# Fitting an antibody to a bacterial four helix bundle

A tryptophan on one helix is the landmark of this site on the target, a bacterial four helix bundle protein. Around it lie a phenylalanine, several isoleucines and a scattering of positively charged side chains. The binder is an antibody Fv with a heavy chain (HC) and a light chain (LC). Every verdict on binding comes from a computed assessment of the interface, and the structures too are predicted rather than measured.

Target sequence: MLKDLHERVPKFSKQYKYLLGEKMLGCCAECIVLINQISTERENEKRIVYVSEISINISKLLTYVRVANELHQLGKENAYFFLSEKILDILNQTENWKKFLQKR

Starting antibody: VH: QVQLQQSGAELVRPGTSVKMSCKAAGYTFTDDDMGWIKQRPGHGLEWIGDIDPYNGGTNYNEKFKVKATLTADTSSVTAYMQLSSLTSEDSAIYYCTRIGADNLDYWGQGTLVTVSA VL: DIVMTQSPSSLAMSVGQKVTLSCKSSQSSQSSPLGFGPYAWYQQKPGQSPKMLVYFGIDRDSGVPDRFIGSGSGTDFTLTISSVQAEDLADYFCQQLLKGRYTFGAGTKLELK

The predicted pose of the binder on its target:
Amino acid sequence: MLKDLHERVPKFSKQYKYLLGEKMLGCCAECIVLINQISTERENEKRIVYVSEISINISKLLTYVRVANELHQLGKENAYFFLSEKILDILNQTENWKKFLQKR
Amino acid sequence: QVQLQQSGAELVRPGTSVKMSCKAAGYTFTDDDMGWIKQRPGHGLEWIGDIDPYNGGTNYNEKFKVKATLTADTSSVTAYMQLSSLTSEDSAIYYCTRIGADNLDYWGQGTLVTVSA
Amino acid sequence: DIVMTQSPSSLAMSVGQKVTLSCKSSQSSQSSPLGFGPYAWYQQKPGQSPKMLVYFGIDRDSGVPDRFIGSGSGTDFTLTISSVQAEDLADYFCQQLLKGRYTFGAGTKLELK
């Protein structure tokens, strides 16, 4: 996912690079920060909060990809389908992680 | 506390079938799939398949699709695996394991199956 | 098909040493580049069932000591035991879930010198 965005965002038009591209990359960066926080957190309630925040950021990313597609910033017609399938798989894994923590 | 209690060891002849059980306790049986794992000495762990106790839906490893049949009985809170047409290759320890949100988080004690002529 | 290559096959260590166990998957999950994924590590002591240590690649199960550290990126992931204890003598297995299939590494036997 991050590699795919790193390759595509620089090809956005200048205005959408800042309005949309930076937000998309920011969602990925925030997820990495949250994962590092989980690795040192012992309290299950706080770990559930961090995983929930990851889910929020992945959901935001999916929305931004849809907007980028509607604004014709992705280039190829298949790019939206390609990116959205990846994002949905990540979201599903994140939701399963949250469900597992709630069982603990 | 989650517990999976498996049936006892089986000594069986080639060409026969065996059916083993896995009785669940400490959680809502229909909430989580039950997986089955084969372990032979020196061969590590192999996933056989899993069953959804709620609806009986199964997902098999293609390697075991003819060999193994998975069932579940919600009234007895028990999952079952039947192995058919036994050969020496089927001699192993078989584990049941709970699949909690895709993780194999609780394991039974294992059922040893020995296939001997 | 999905293949998990685990190394080393066996390892003899002294108490207090750092141990790194390695697994390489033939296929990457979509979340692996972010630092988590459908990966797990299991410990199996002689005569016992496997016990889950780490799930989603990085998260320790309840009651697992801090010395067990899961990490990974892409197709490569590791279990590190920062300071091996006598009770850590066991077989260790990695596992991936991808496309509805559970695949295990061949295992690593950890022994004390």
């Amino acid at each position: 996912m991050l590699k795919d965005l790193h390759e595509r965002v620089p090809k956005f038009s200048k205005q959408y690079k800042y309005l949309l591209g930076e937000k998309m990359l920011g969602c990925c960066a925030e997820c990495i920060v949250l994962i590092n926080q989980i690795s040192t957190e012992r309290e299950n309630e706080k770990r559930i909060v961090y995983v929930s925040e990851i889910s929020i950021n992945i959901s935001k990313l999916l929305t931004y990809v849809r907007v980028a597609n509607e604004l014709h910033q992705l280039g190829k017609e298949n790019a939206y389908f390609f990116l959205s399938e990846k994002i949905l798989d990540i979201l599903n894994q994140t939701e399963n992680w949250k469900k597992f923590l709630q069982k603990r | 506390q989650v517990q999976l209690q498996q049936s006892g060891a089986e000594l069986v002849r080639p060409g026969t079938s065996v059916k083993m059980s896995c009785k669940a306790a400490g959680y809502t049986f229909t909430d989580d799939d039950m997986g089955w794992i084969k372990q032979r000495p020196g061969h590590g762990l192999e996933w056989i398949g899993d069953i959804d106790p709620y609806n009986g839906g199964t997902n098999y490893n293609e390697k075991f699709k003819v060999k193994a049949t998975l069932t579940a009985d919600t009234s007895s809170v028990t999952a079952y695996m039947q192995l058919s047409s036994l050969t020496s290759e089927d001699s192993a320890i078989y584990y049941c394991t709970r699949i909690g949100a895709d993780n194999l988080d609780y394991w039974g004690q294992g059922t040893l199956v020995t296939v001997s002529a | 098909d999905i293949v998990m290559t685990q190394s080393p096959s066996s390892l003899a260590m002294s108490v207090g040493q750092k141990v790194t166990l390695s697994c390489k998957s033939s296929q990457s999950s979509q979340s692996s580049p972010l630092g988590f994924g459908p990966y797990a590590w299991y410990q199996q002591k002689p005569g016992q069932s496997p016990k889950m240590l780490v799930y989603f690649g990085i998260d320790r199960d309840s009651g697992v000591p801090d010395r067990f550290i899961g990490s990974g990126s892409g197709t490569d992931f590791t279990l590190t035991i920062s300071s091996v204890q006598a009770e850590d003598l066991a077989d260790y297995f990695c596992q991936q879930l991808l496309k509805g299939r559970y695949t295990f590494g061949a295992g690593t036997k950890l022994e004390l010198k």

Numbering is sequential along each chain, and residues without an HC or LC label belong to the target. Each step mutates the best design so far, called the parent, and is compared with it. Mutations carry forward only when they produce a new parent.

## The Lys86 to Gln93 stretch and nearby Phe100

What does LC p.Ser29Ala do in the first light chain loop, CDR-L1? It is predicted to be harmless, and the parent stays. The serine only grazes Gln93 and the alanine has no lasting contact, so the hydroxyl probably contributes little. Nearby, LC Leu34 gains contact with Cys31 and Ile35, while LC Gln30 leaves Lys86 and Ile90.

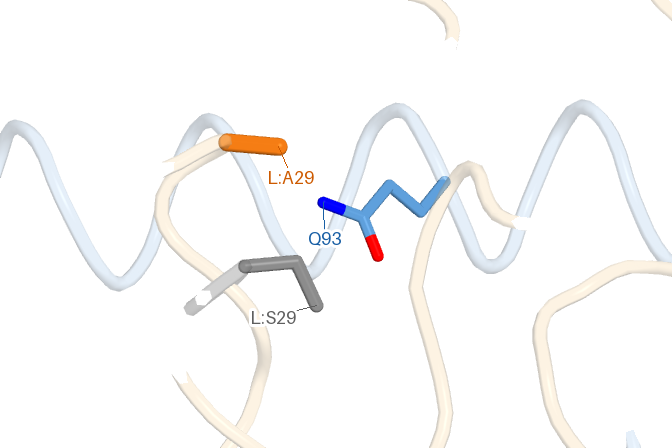
LC p.Ser29Ala near Gln93, with the old side chain gray, the new one orange and target residues blue, as in all the close-ups. Only one of the repeated predictions is pictured each time, with dashes for its possible hydrogen bonds; some don't hold up in repeat predictions, and the text doesn't count them.

How does LC p.Gln30Asp fare next door? This design is predicted to bind better and becomes the parent. Like the glutamine, the aspartate rests against Lys86, Asp89 and Ile90, but it adds a salt bridge to Lys86. That attraction appears to outweigh having the negative Asp89 close by.

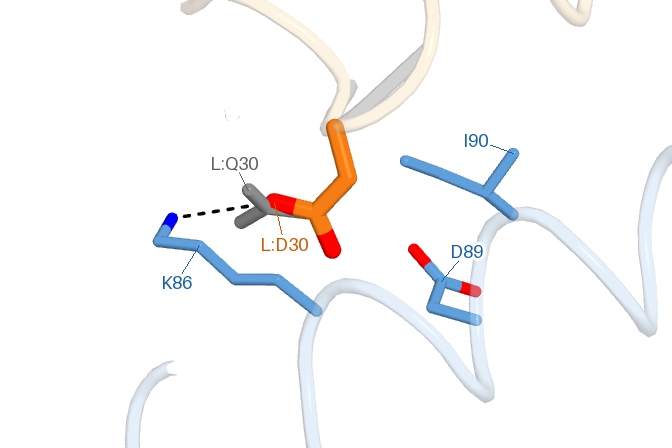
LC p.Gln30Asp with Lys86, Asp89 and Ile90.

What follows from HC p.Asn103Leu in the third heavy chain loop, CDR-H3? Predicted binding is much weaker. The asparagine lies against Phe100, whereas the mutant cannot be placed reliably on the target. Leucine is ordinarily a good partner for an aromatic ring, so the contacts do not explain the result.

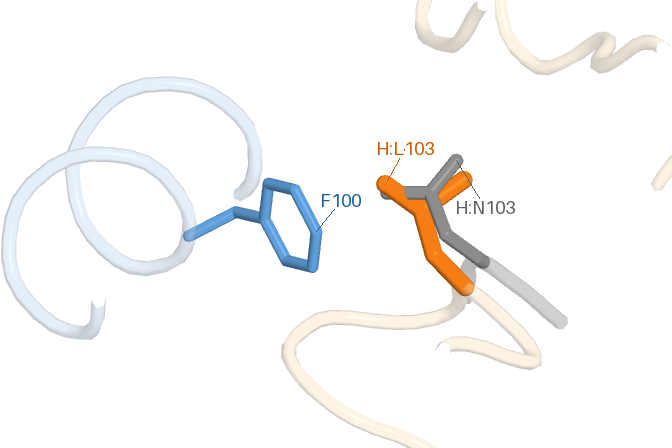
HC p.Asn103Leu beside Phe100.

What about an aromatic ring in CDR-L1, through LC p.Ser29Phe? The mutation is predicted to be harmful. Where serine brushes Gln93, phenylalanine finds no steady partner, and across the interface HC Ala101 loses touch with Asn96. The bulky ring may disturb the fit without adding any packing of its own.

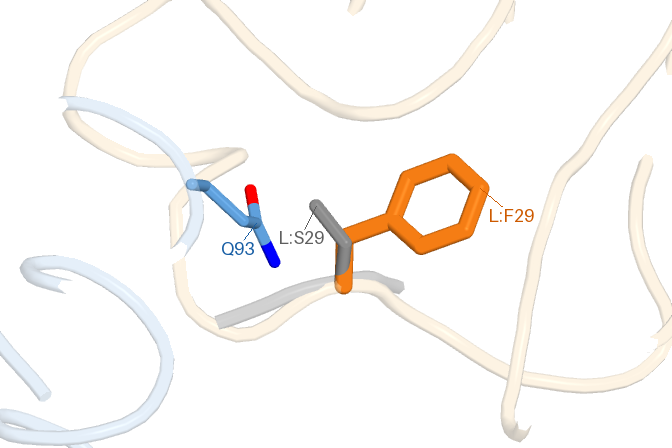
LC p.Ser29Phe near Gln93.

## The helix face around Gln93 and Trp97

How does the antibody respond to LC p.Pro38His? It is predicted to bind much worse. The proline sits against Gln93, and with histidine no dependable complex emerges. Proline is compact and restricts the backbone, so it may both fit this space and shape CDR-L1.

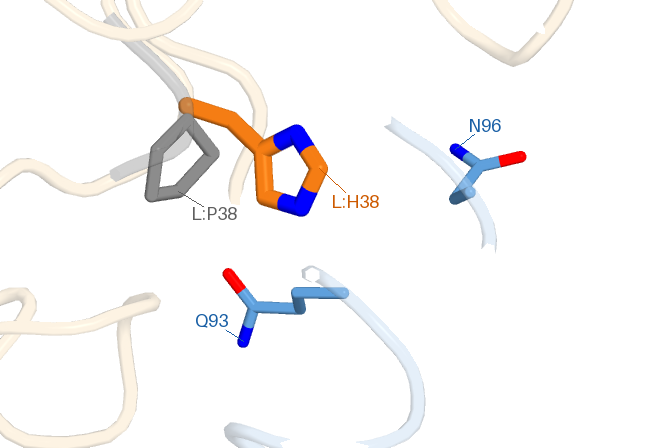
LC p.Pro38His with Gln93 and Asn96.

What happens when HC p.Asp105Asn accompanies LC p.Phe56Leu? Together they are predicted to be very harmful. In the parent, HC Asp105 touches Phe100 and pairs with Arg104, while LC Phe56 in CDR-L2 lies against Asn96 and Trp97. The mutant's position is uncertain. Losing the charge, the aromatic ring or both could be responsible.

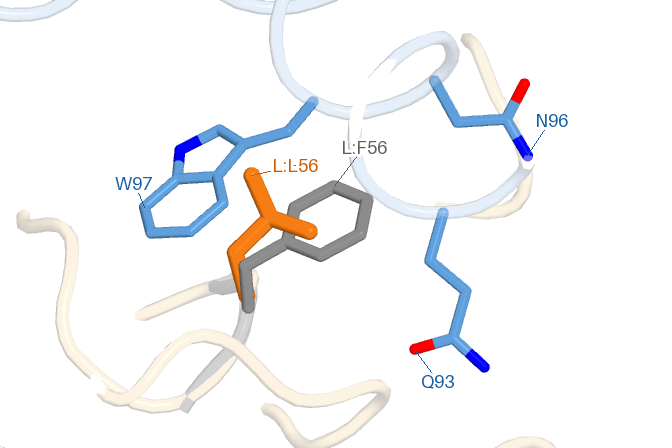
LC p.Phe56Leu with Gln93, Asn96 and Trp97, the variant overlaid on the parent's pose.

And LC p.Phe56Tyr together with LC p.Asp59Phe? Predicted binding is weaker. LC Tyr56 keeps Trp97 but loses Asn96. LC Phe59 meets Ile38, Ser39 and Trp97, giving up the aspartate's salt bridge to Arg47 and hydrogen bond to Trp97. The antibody also shifts, breaking the links from HC Asp102 to Asn96 and LC Asp30 to Lys86. The new contacts seem not to repay these losses, though neither mutation can be blamed alone.

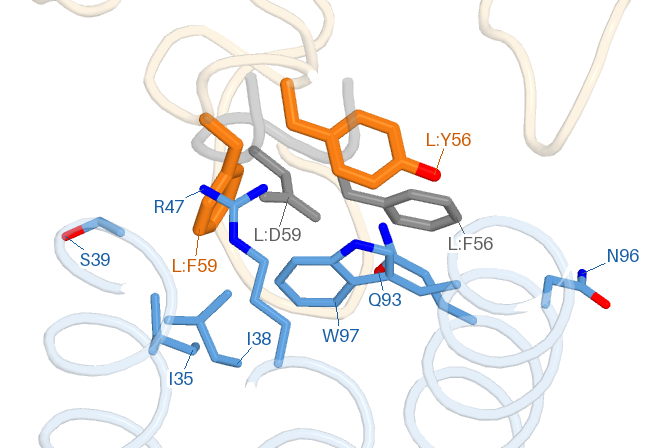
LC p.Phe56Tyr and LC p.Asp59Phe among target residues including Ile38, Ser39, Arg47, Asn96 and Trp97.

What is the effect of LC p.Ser31Arg? The mutant is predicted to bind worse. Serine touches Ile90 and hydrogen bonds to Gln93, while arginine holds no steady contact, and LC Asp30 loses its packing with Lys86. A short polar side chain probably suits this spot better, even though HC Tyr106 gains a hydrogen bond to Arg104.

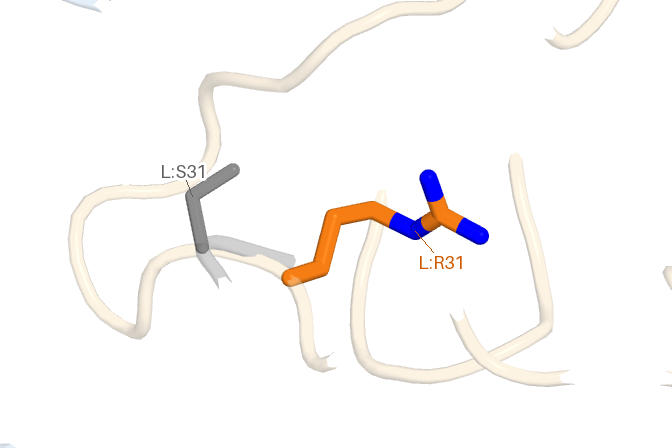
LC p.Ser31Arg with the parent overlaid on the new pose and no target residue near enough to draw.

## The flanks, from Cys28 to Arg104

Where does pairing HC p.Asn103Asp with HC p.Tyr106Leu lead? Predicted binding is far weaker. In the parent, the asparagine contacts Phe100 and the tyrosine only just reaches Arg104. The mutant has no trustworthy placement. A charge beside a nonpolar ring could be costly, but so could losing the tyrosine's support for the loop.

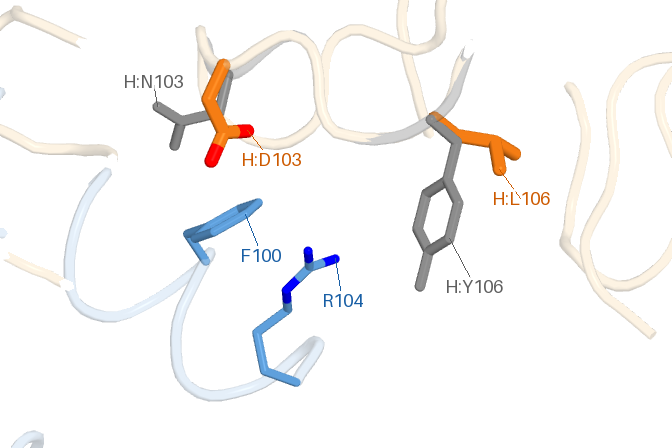
HC p.Asn103Asp and HC p.Tyr106Leu with Phe100 and Arg104, overlaid on the parent's pose.

What does LC p.Leu34Pro do? It is predicted to be very harmful. Leucine spans a hydrophobic patch at Cys28 and Ile90, and the proline variant settles into no clear binding position. Proline has less reach and no backbone NH, so it may both forfeit the packing and distort the loop.

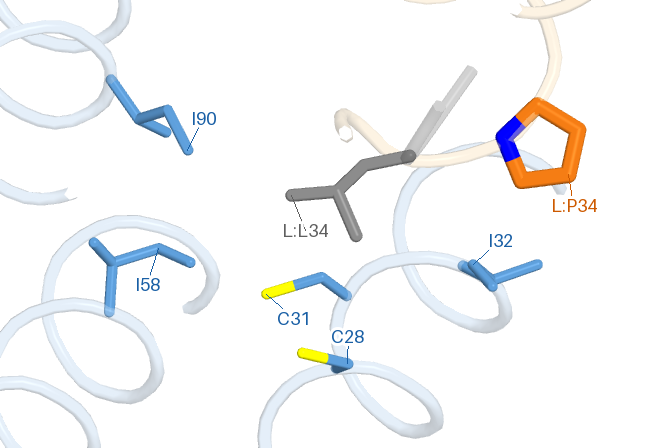
LC p.Leu34Pro near Cys28, Cys31, Ile32, Ile58 and Ile90, overlaid on the parent's pose.

How does a flexible, charged side chain fare in LC p.Pro38Lys? The design is predicted to bind much worse. The proline that meets Gln93 is gone, and the complex cannot be modelled with confidence. Histidine and lysine give the same outcome, which suggests that proline's small size or rigidity matters.

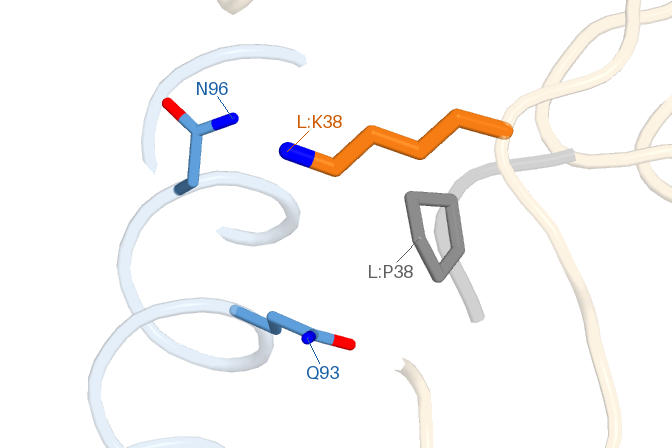
LC p.Pro38Lys with Gln93 and Asn96.

What if LC p.Asp30Phe and LC p.Asp59Thr replace two acids at once? Predicted binding is about the same, and the parent stays. The salt bridges to Lys86 and Arg47 disappear, but LC Phe30 still covers Lys86, Asp89 and Ile90, and LC Thr59 touches Arg47 and keeps the hydrogen bond to Trp97. New backbone hydrogen bonds from LC Arg60 to Arg47 and LC Val64 to Arg42 may compensate, as may relief of the repulsion with Asp89.

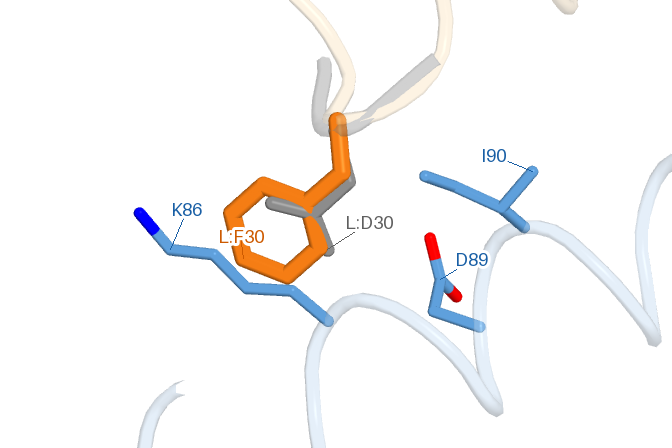
LC p.Asp30Phe with Lys86, Asp89 and Ile90.

## Polar neighbours: Asn96, Ser39 and Gln93

What comes of HC p.Asp102His? Much weaker binding is predicted. The aspartate hydrogen bonds to Asn96, while the histidine variant leaves the antibody's position in doubt. A larger, mostly neutral ring may be unable to reproduce that bond in the available space.

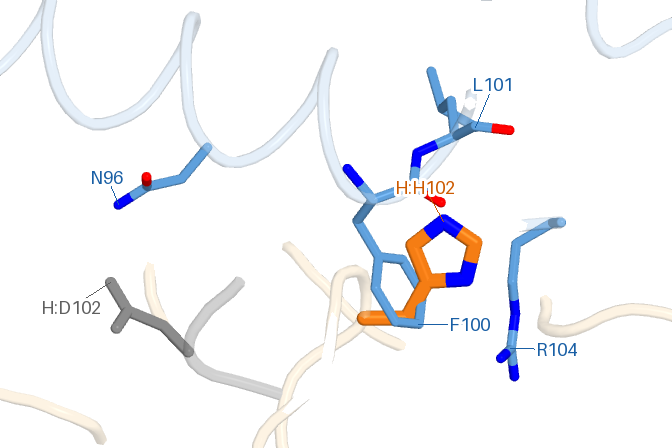
HC p.Asp102His with Asn96, Phe100, Leu101 and Arg104, overlaid on the parent's pose.

How does LC p.Arg60Lys compare with the parent? It is predicted to be harmless, with no gain to carry forward. Both side chains merely skim Ser39 and Arg47. Keeping the positive charge at such a peripheral position probably changes little.

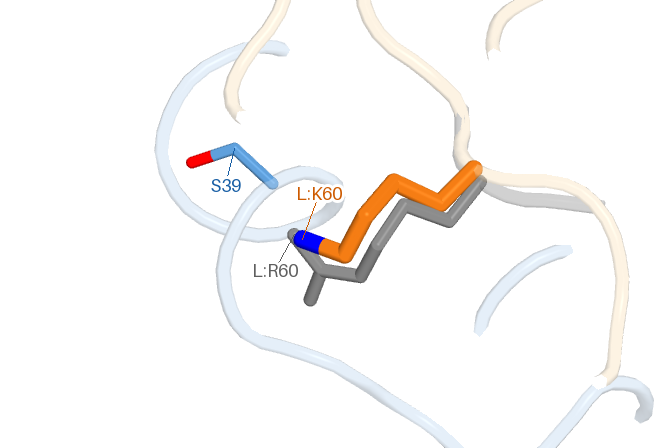
LC p.Arg60Lys near Ser39.

What happens with LC p.Gly37Phe? This antibody is predicted to bind far worse. Glycine makes only glancing contact with Gln93, and the mutant yields no reliable arrangement. There may be no room for a ring, or the loop may need backbone angles that glycine adopts most easily.

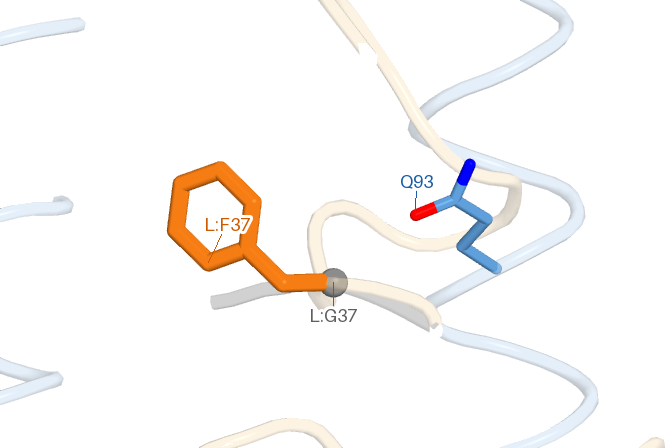
LC p.Gly37Phe near Gln93, overlaid on the parent's pose.

## The Phe100 region and the target's N terminus

What does an extra methylene do in HC p.Asp105Glu? It is predicted to be harmful. Glutamate retains both the Phe100 contact and the Arg104 salt bridge, and HC Arg98 is no longer near the like charges of Lys103 and Arg104. These contacts do not account for the decline.

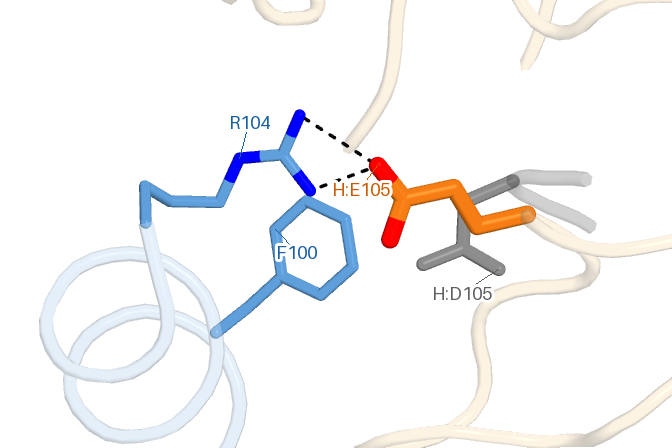
HC p.Asp105Glu with Phe100 and Arg104.

How do HC p.Gly100Tyr and LC p.Pro33Glu fare together? Predicted binding is much stronger, and both enter the parent. Where glycine hardly reaches Phe100 and Lys103, HC Tyr100 lies against both and against Lys99, hydrogen bonding to the Lys99 backbone. LC Glu33 replaces a proline that has no steady contact, and hydrogen bonds to the backbone of Met1, Leu2 and Lys3. A carboxylate suits the exposed NH groups at the start of a helix.

LC Asp30 also gains a hydrogen bond to Met1, while the salt bridges from HC Asp32 to Lys103 and HC Asp105 to Arg104 are lost. Either mutation could supply much of the benefit, and this step cannot separate them.

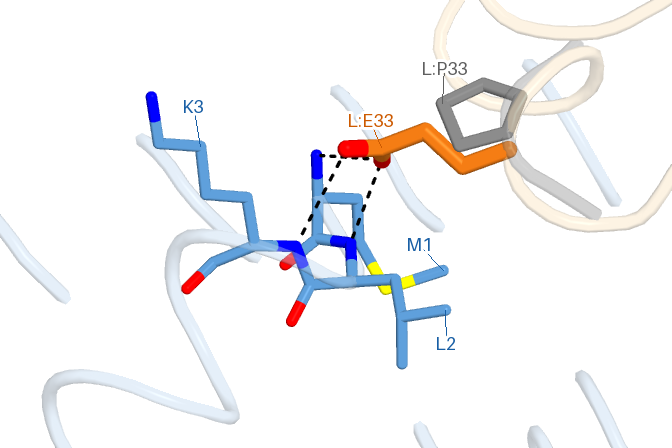
LC p.Pro33Glu with Met1, Leu2 and Lys3.

What does HC p.Asn103Leu do in this parent? Here it is predicted to be helpful, and it is kept. Leucine contacts Phe100 just as asparagine does, while HC Tyr100 loses its hydrogen bond to Lys99. The same mutation is predicted to be very harmful in the earlier parent. Perhaps the added contacts now steady the complex enough for a nonpolar side chain to benefit from the ring.

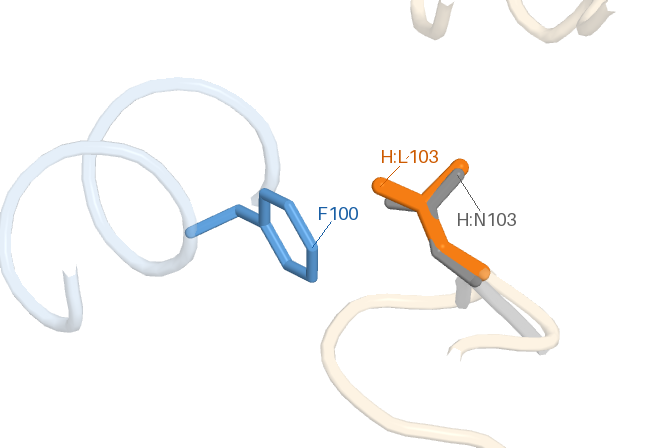
HC p.Asn103Leu beside Phe100.

## The whole interface

The best design carries HC p.Gly100Tyr, HC p.Asn103Leu, LC p.Gln30Asp and LC p.Pro33Glu, and is predicted to bind far better than the starting antibody.

Its sequence: VH: QVQLQQSGAELVRPGTSVKMSCKAAGYTFTDDDMGWIKQRPGHGLEWIGDIDPYNGGTNYNEKFKVKATLTADTSSVTAYMQLSSLTSEDSAIYYCTRIYADLLDYWGQGTLVTVSA VL: DIVMTQSPSSLAMSVGQKVTLSCKSSQSSDSSELGFGPYAWYQQKPGQSPKMLVYFGIDRDSGVPDRFIGSGSGTDFTLTISSVQAEDLADYFCQQLLKGRYTFGAGTKLELK

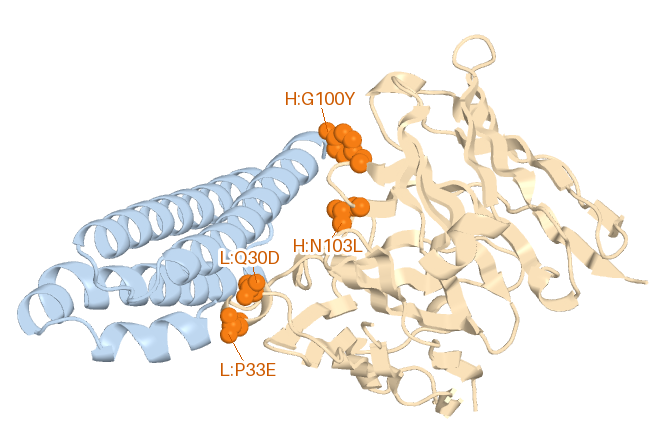
The final complex, with the target pale blue, the antibody pale orange and side chains that differ from the start as orange spheres.

The predictions favor aromatic and nonpolar cover for Trp97 and Phe100. LC Phe36, LC Tyr55, LC Phe56 and LC Ile58 surround the tryptophan, while HC Tyr100, HC Ala101 and HC Leu103 meet the phenylalanine. That leucine is favored only in the parent with HC Tyr100 and LC Glu33. LC Leu34 extends the nonpolar surface to Cys28 and Ile90.

Around this core, they favor well-placed polar groups: LC Glu33 at the target's N terminus, LC Asp30 by Lys86, LC Ser31 by Gln93, HC Asp102 by Asn96 and a hydrogen bond partner for Trp97 at LC position 59. HC Asp105, now paired with Lys103, is preferred to glutamate in the parent tested. Some salt bridges appear replaceable when packing and hydrogen bonds remain.

The predictions argue against bulky replacements at LC positions 29, 31, 37 and 38, proline at LC position 34 and histidine at HC position 102. They favor keeping the compact residues of CDR-L1 and adding size where a side chain can reach a suitable partner on the target.